The starting design was a nanobody modelled against a peptidase inhibitor family I36 protein from Actinomadura.

Target sequence: MTVIMAATMGAALPPGAPSVPSTSPSVPHENYGNVGDIPKCRPGHVCAAVAYDGKYHVFDFYRYGTYRLSNWRGRGALVNEQAGGAAARIYDRSGAETACVAAGTATAGADWNRAAKIKLTTVRC

Starting nanobody: QLQLVESGGGLVQAGGSMRLSCAASRNGDLAEMGWHRQAPGKQRELVAKIVFARTNYADSVKGRFTISRDNTKNTVYLQMNSLKVEDTAVYYCAAFDLPVGTDYWGQGTQVTVSS

Predicted complex (target, then binder):
Amino acid sequence: MTVIMAATMGAALPPGAPSVPSTSPSVPHENYGNVGDIPKCRPGHVCAAVAYDGKYHVFDFYRYGTYRLSNWRGRGALVNEQAGGAAARIYDRSGAETACVAAGTATAGADWNRAAKIKLTTVRC
Amino acid sequence: QLQLVESGGGLVQAGGSMRLSCAASRNGDLAEMGWHRQAPGKQRELVAKIVFARTNYADSVKGRFTISRDNTKNTVYLQMNSLKVEDTAVYYCAAFDLPVGTDYWGQGTQVTVSS
């Protein structure tokens, strides 16, 4: 199947064309067409899903640290399979914490429109 | 617009079992499906949910209730065992449609547990 729309990413994009969600530093990620195709988040990992271009981009975080988000839009899910008292925290552009997802829990209500960072930490919610 | 249809409610004796079902009326990509309940005079509370493949339960139902999901039907089930009179409530199905970013609620099904 030939898809031409990505061929011009080095040139000016049409107004309103969304950019691909990414993280810094980069983490493994895969795209899935349906919610039912998304695999279980691996033990010890944090998985975040963001909708883009009719698919779910699922990012897989493992190391503690701070990850800057780029082009994350909409609402989405974050699943925390870390152990113990570890937490996944979401921060907005002002640096305010907007969510804390405890180890062994998940949320489908993450607001990616406001999110600037995800932090994996050993400090409990 | 997506509609959620609950079924399976009714009257059951304490100690008994009941299974609730909730089906989406058409296809959707539902990142979360789950059950809430509202007893008379109380606020609606979470009972159980599935977010992708992770399940979470209210403490009051752990070990007695099991949530499951049919990958092919956009249907979620709540198996309720060892029912108690305090489980009496209207049970509401809830879902979150990820691409749209919208929560959906069913109209509810009455569960009545008699002693």

Its CDR2 lay along the target strand G104 to T107, with binder F52 resting on target V35, I38, A49, A77 and V79, and binder R54 forming a salt bridge with target E81. CDR1 met target V35 and Y56, while CDR3 covered target Y56, R75, G76 and A108. Residues are numbered sequentially along each chain, not by an antibody scheme.

All structures and binding outcomes described here were computed predictions, not measurements. At each step a variant was ranked against the template, the best design up to that point.

The first step, V51Y, replaced a CDR2 valine that lay against target A106 and A108. The variant underperformed the template in silico. The tyrosine could not be placed with confidence, so a lack of room for its ring was only a possible explanation.

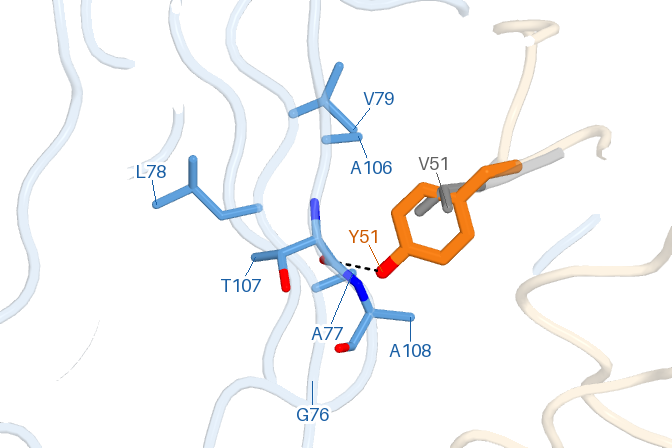
V51Y near target A77, V79, A106 and A108, with the old side chain in gray, the new one in orange and target residues in blue. Only one of the repeated predictions is pictured each time, with dashes for its possible hydrogen bonds; the text goes by what most predictions agree on, which may be fewer bonds.

D29G and L30F were made together in CDR1. The aspartate had contacted target V35 and Y56, hydrogen bonding to both, while the leucine only grazed V35. In silico the pair outperformed the starting design and became the template. The glycine brushed both target residues, and the phenylalanine brushed V35. Glycine may have relaxed the loop or spared the cost of burying a charge, but neither mutation could be credited alone.

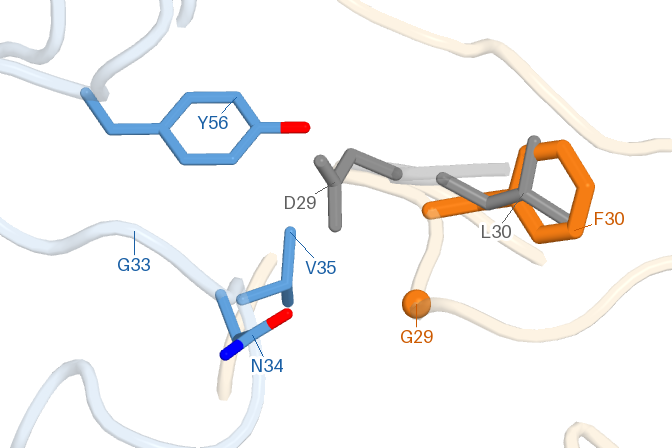
D29G and L30F beside target G33, N34, V35 and Y56.

In CDR2, K49R exchanged a lysine that hydrogen bonded to the backbone of target A106. This variant underperformed by a wide margin in silico. Arginine hardly reached A106, and binder N56 lost its hydrogen bond to target G104. Since the charge was conserved, the size and bonding geometry of the lysine tip probably mattered.

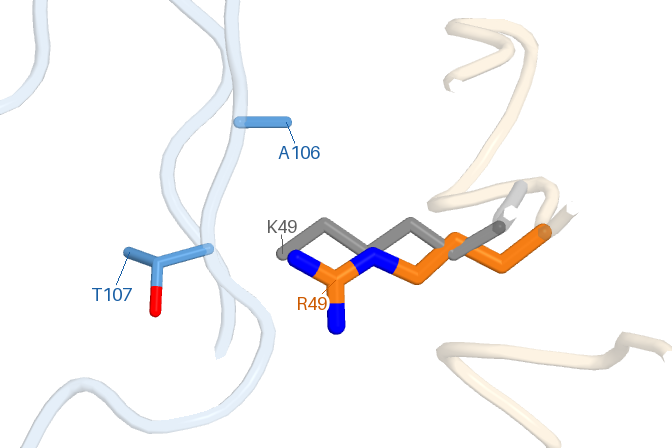
K49R beside target A106 and T107.

P99A altered a CDR3 proline that, in this template, made only glancing contact with target A51. The result underperformed in silico. Alanine merely skimmed target A51 and G54, and the bond from binder N56 to target G104 disappeared. The loop had presumably given up the rigidity of proline without gaining useful packing.

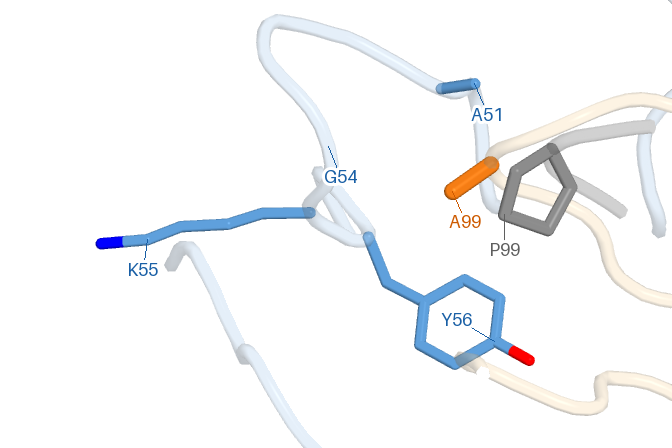
P99A near target A51, G54, K55 and Y56.

The next step combined T55I, at a CDR2 position with no stable target contact, and D103W, which replaced a CDR3 aspartate salt-bridged to target R75. The variant ran about level with the template in silico and was not kept. Neither new side chain engaged the target steadily, although binder F96 gained contact with target G109. The salt bridge was apparently dispensable in this combination, or its loss was offset.

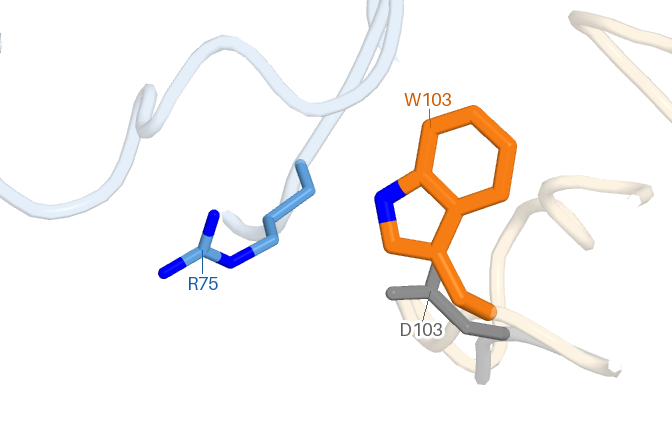
D103W beside target R75.

G29V added a branched side chain where the CDR1 glycine lightly touched target V35 and Y56. It underperformed in silico. Valine made only faint contact with V35, and CDR2 gained some packing but lost the bond from binder N56 to target G104. Valine allows fewer backbone conformations than glycine, which may have shifted how the nanobody sat.

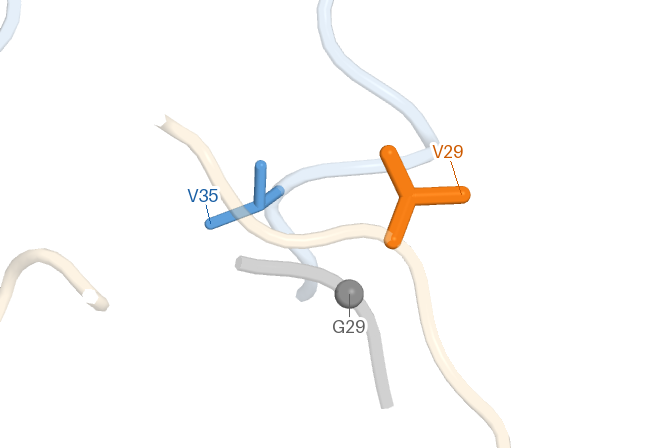
G29V beside target V35.

P99M put a long, flexible side chain in place of the CDR3 proline that grazed target A51. The mutation outperformed the template in silico and was carried forward. Methionine lay across target A51, G54, K55 and Y56. The backbone of binder G29 also gained a hydrogen bond to target Y56, and binder L98 reached target A51. Methionine probably covered a surface that proline and alanine were too short to fill.

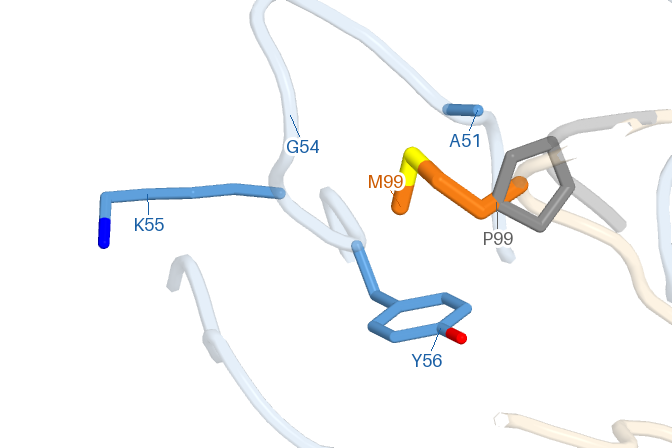
P99M near target A51, G54, K55 and Y56.

At the neighbouring position, L98P replaced a leucine nestled against target A49, A51, Y56 and G76. In silico, it underperformed heavily. Proline retained only Y56, while binder K49 lost its bond to target A106 and binder F52 lost contact with target V35. Poorer hydrophobic filling and a constrained backbone likely disturbed the interface well beyond CDR3.

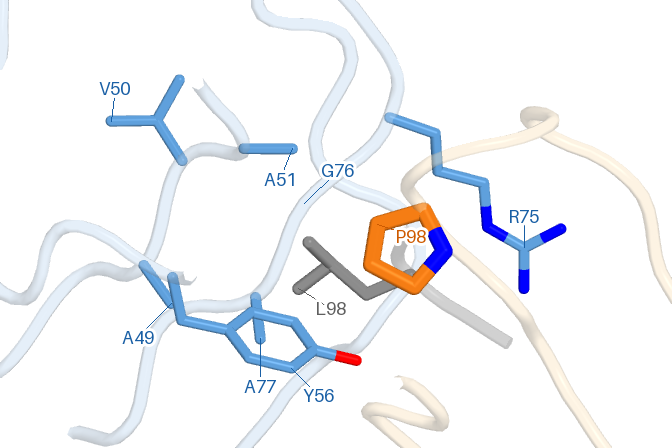
L98P among target A49, A51, Y56 and G76.

N56Y changed the CDR2 asparagine that hydrogen bonded to the backbone of target G104 and A106 and rested on T105. The variant roughly matched the template in silico, and asparagine was retained. Tyrosine packed against target T105 and A106 without those bonds, and binder R54 lost its own bond to target G104. The broad ring may have repaid in packing what was lost in polar contacts.

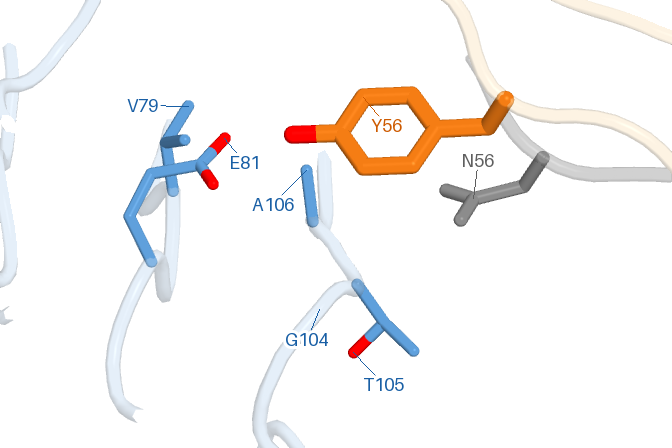
Binder mutation N56Y near target V79, E81, G104, T105 and A106.

D103N removed the charge from the CDR3 aspartate paired with target R75 while preserving its shape. The neutral variant underperformed in silico. Asparagine scarcely met R75, suggesting that the charge pair was useful. Tryptophan had been tolerated here alongside T55I, perhaps because that combination offered compensation that a small amide could not.

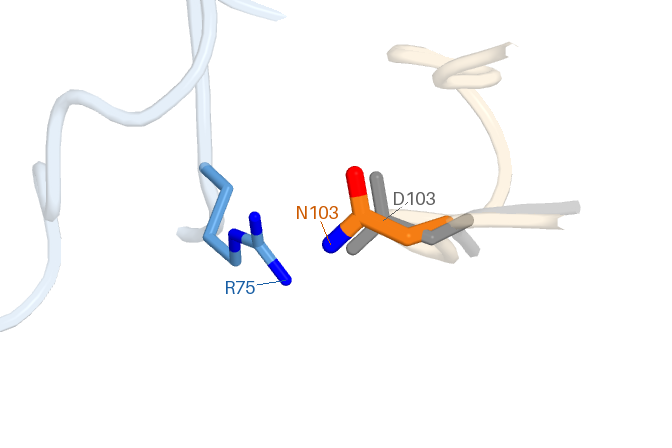
D103N beside target R75.

With L98D, an acid replaced the CDR3 leucine that contacted target A49, A51, Y56 and G76. This mutation underperformed the template in silico. Aspartate formed a salt bridge with target R75 and touched Y56, G76 and A108, but left A49 and A51. The new ion pair probably did not repay the cost of stripping water from a carboxylate in a largely nonpolar site.

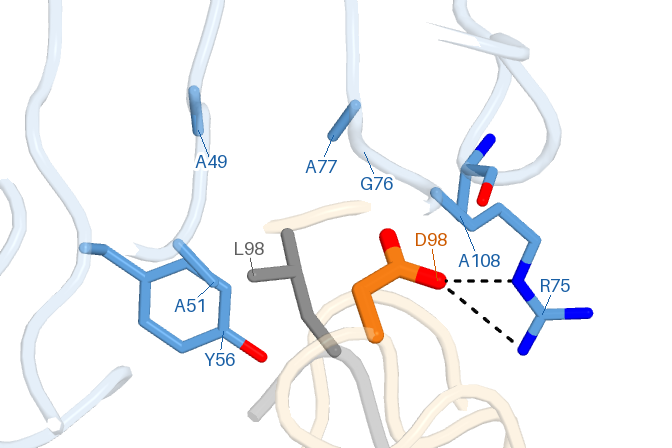
L98D among target A49, A51, Y56, R75, G76 and A108.

K49I substituted a hydrophobic residue for the CDR2 lysine bonded to the backbone of target A106. In silico the variant underperformed. Isoleucine made no lasting target contact, and binder N56 lost its bond to target G104. Taken with the arginine result, this suggested that the site favored both the reach of lysine and its compact hydrogen bond donor.

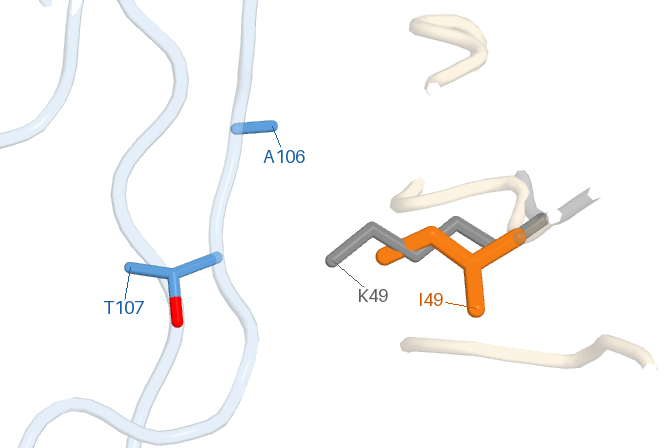
K49I beside target A106 and T107.

G29L replaced the CDR1 glycine, whose backbone now hydrogen bonded to target Y56. The leucine variant underperformed in silico. It packed against target V35, but the backbone bond was gone and binder L98 lost contact with target A51. As with valine, a side chain here seemed to cost more in loop geometry than it returned in packing.

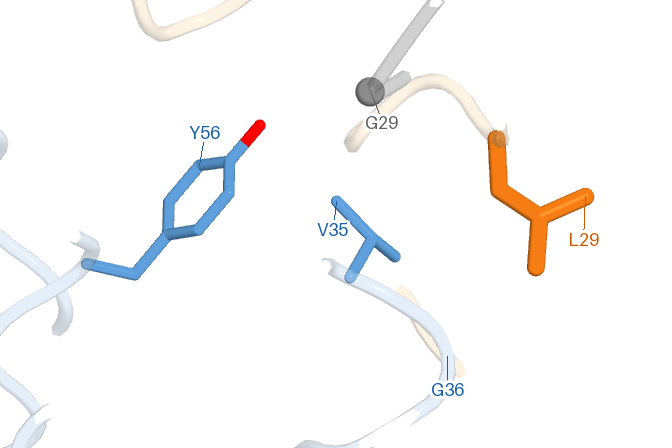
G29L near target V35, G36 and Y56.

M99R and D103W were then paired in CDR3, replacing the methionine on target A51, G54, K55 and Y56 and the aspartate bridged to target R75. Together they underperformed in silico. Arginine hydrogen bonded to target Y56 and the G33 backbone but packed only against Y56, while tryptophan met target A108. Binder G29 lost its backbone bond. Loss of the methionine packing was a plausible cause, although this step did not separate the two mutations.

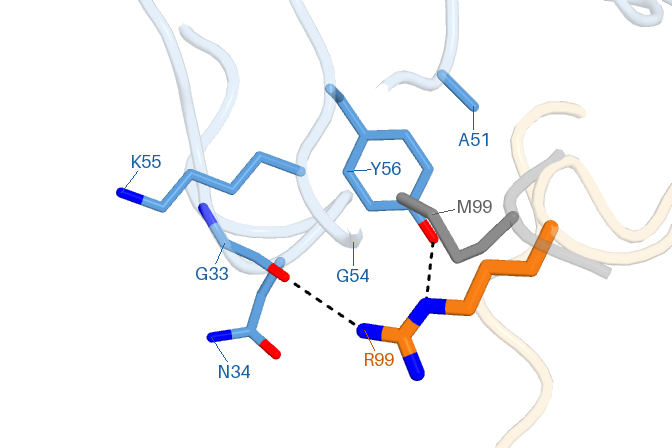
M99R near target G33, A51, G54, K55 and Y56.

M99Y placed an aromatic ring where methionine spanned target A51, G54, K55 and Y56. It underperformed the template in silico. Tyrosine kept all but K55 and hydrogen bonded to the G54 backbone, while binder L98 lost contact with target A51. A rigid ring probably followed this surface less well than a flexible chain.

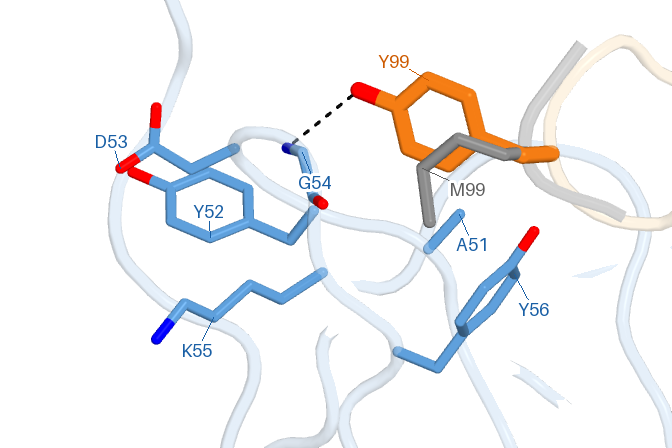
M99Y near target A51, D53, G54, K55 and Y56.

Back in CDR2, N56K replaced the asparagine that touched target T105 and bonded to the backbone of G104 and A106. The variant underperformed severely in silico. Lysine found no stable partner, and binder K49 lost its bond to target A106. Unlike tyrosine, it offered no substitute packing, and its positive charge may have repelled binder K49.

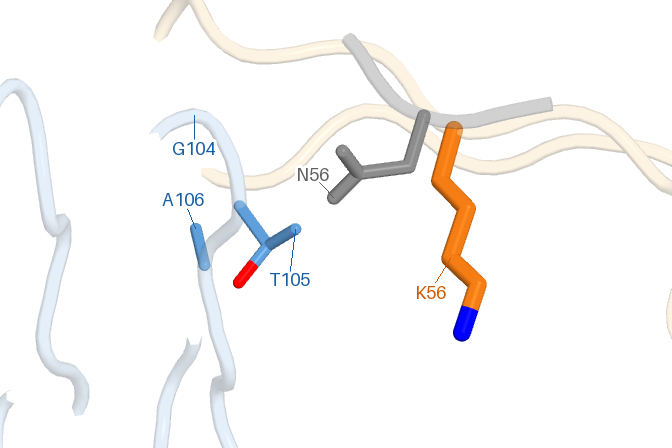
N56K beside target G104, T105 and A106.

L98I moved the branch point of the CDR3 side chain lying against target A49, A51, Y56 and G76. This variant outperformed in silico and became the template. Isoleucine kept A49, Y56 and G76 and exchanged A51 for R75. Binder E32 gained a hydrogen bond to the backbone of target A108, as binder F96 lost contact with that residue. The isomer seemed to fit better while preserving the nonpolar bulk that proline and aspartate had reduced.

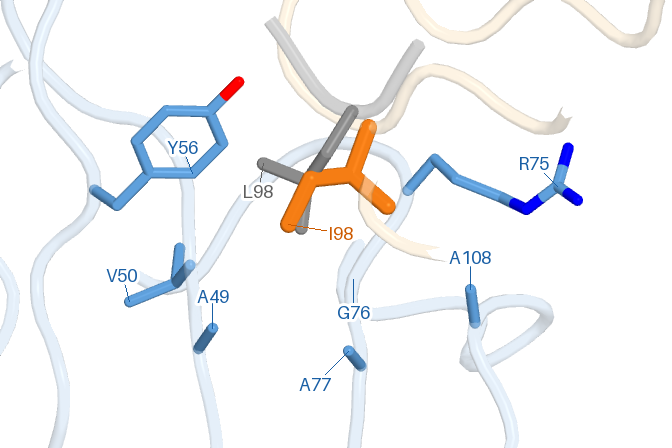
L98I among target A49, Y56, R75, G76 and A108.

I98L and M99F changed the isoleucine on target A49, Y56, R75 and G76 together with the methionine on target A51, G54, K55 and Y56. In silico, the double mutant underperformed. Phenylalanine kept the partners of methionine, but leucine held only Y56 and G76, and binder E32 lost its bond to target A108. The return to leucine could have explained the decline, leaving the effect of phenylalanine uncertain.

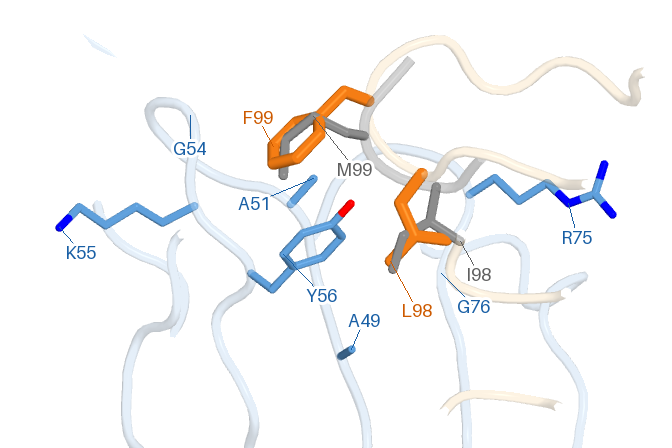
I98L and M99F near target A49, A51, G54, Y56, R75 and G76.

M99Y was also made with isoleucine at binder position 98, again replacing the methionine that covered target A51, G54, K55 and Y56. Here it underperformed the template greatly in silico. Tyrosine lay along target G54 to Y56 and hydrogen bonded to the backbone of G54 and Y56, but lost A51. In both backgrounds, added hydrogen bonds apparently failed to replace the fit of methionine, though the contacts did not clearly explain the larger penalty here.

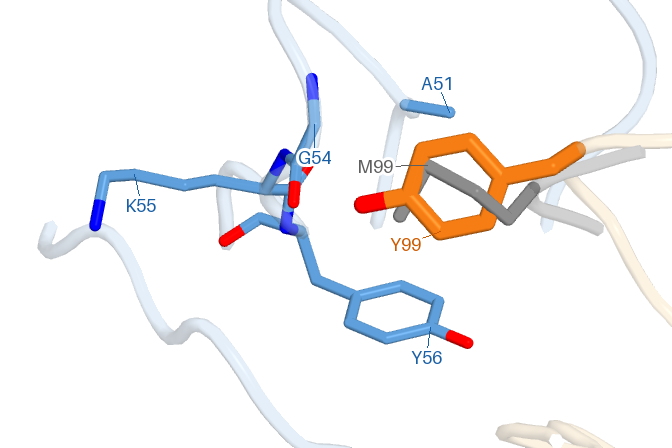
M99Y near target A51, G54, K55 and Y56.

The best design of the series carried D29G, L30F, L98I and P99M. It far outperformed the starting design in silico, and its interface was predicted with confidence.

Final nanobody: QLQLVESGGGLVQAGGSMRLSCAASRNGGFAEMGWHRQAPGKQRELVAKIVFARTNYADSVKGRFTISRDNTKNTVYLQMNSLKVEDTAVYYCAAFDIMVGTDYWGQGTQVTVSS

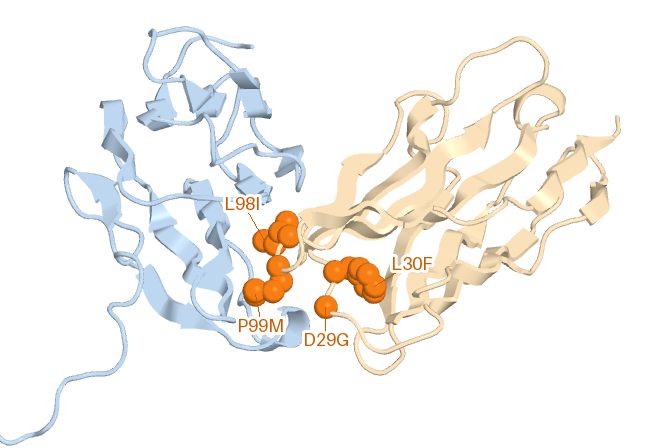
The final complex, with the target in pale blue, the binder in pale orange and the side chains that differ from the start as orange spheres.

The predictions favored a binder that met the target backbone from G104 to A108 with precisely placed polar groups: K49, R54 and N56 in CDR2, supported by E32 in CDR1. Binder position 49 did best as lysine, while position 56 accepted asparagine or tyrosine. Binder R54 paired with target E81, and binder D103 with target R75, where aspartate was preferred to asparagine. Binder F52 covered the hydrophobic patch around target V35, I38, A49 and A77, although neither it nor R54 was varied.

Around target Y56, the predictions favored nonpolar, nonaromatic side chains in CDR3, with isoleucine at binder position 98 and methionine at 99, accompanied by glycine at 29. They disfavored valine or leucine at binder position 29, arginine or isoleucine at 49, tyrosine at 51, lysine at 56, proline or aspartate at 98, and short side chains or tyrosine at 99. At 98 and 99, a new salt bridge or hydrogen bond did not improve predicted binding when it came at the expense of hydrophobic fit.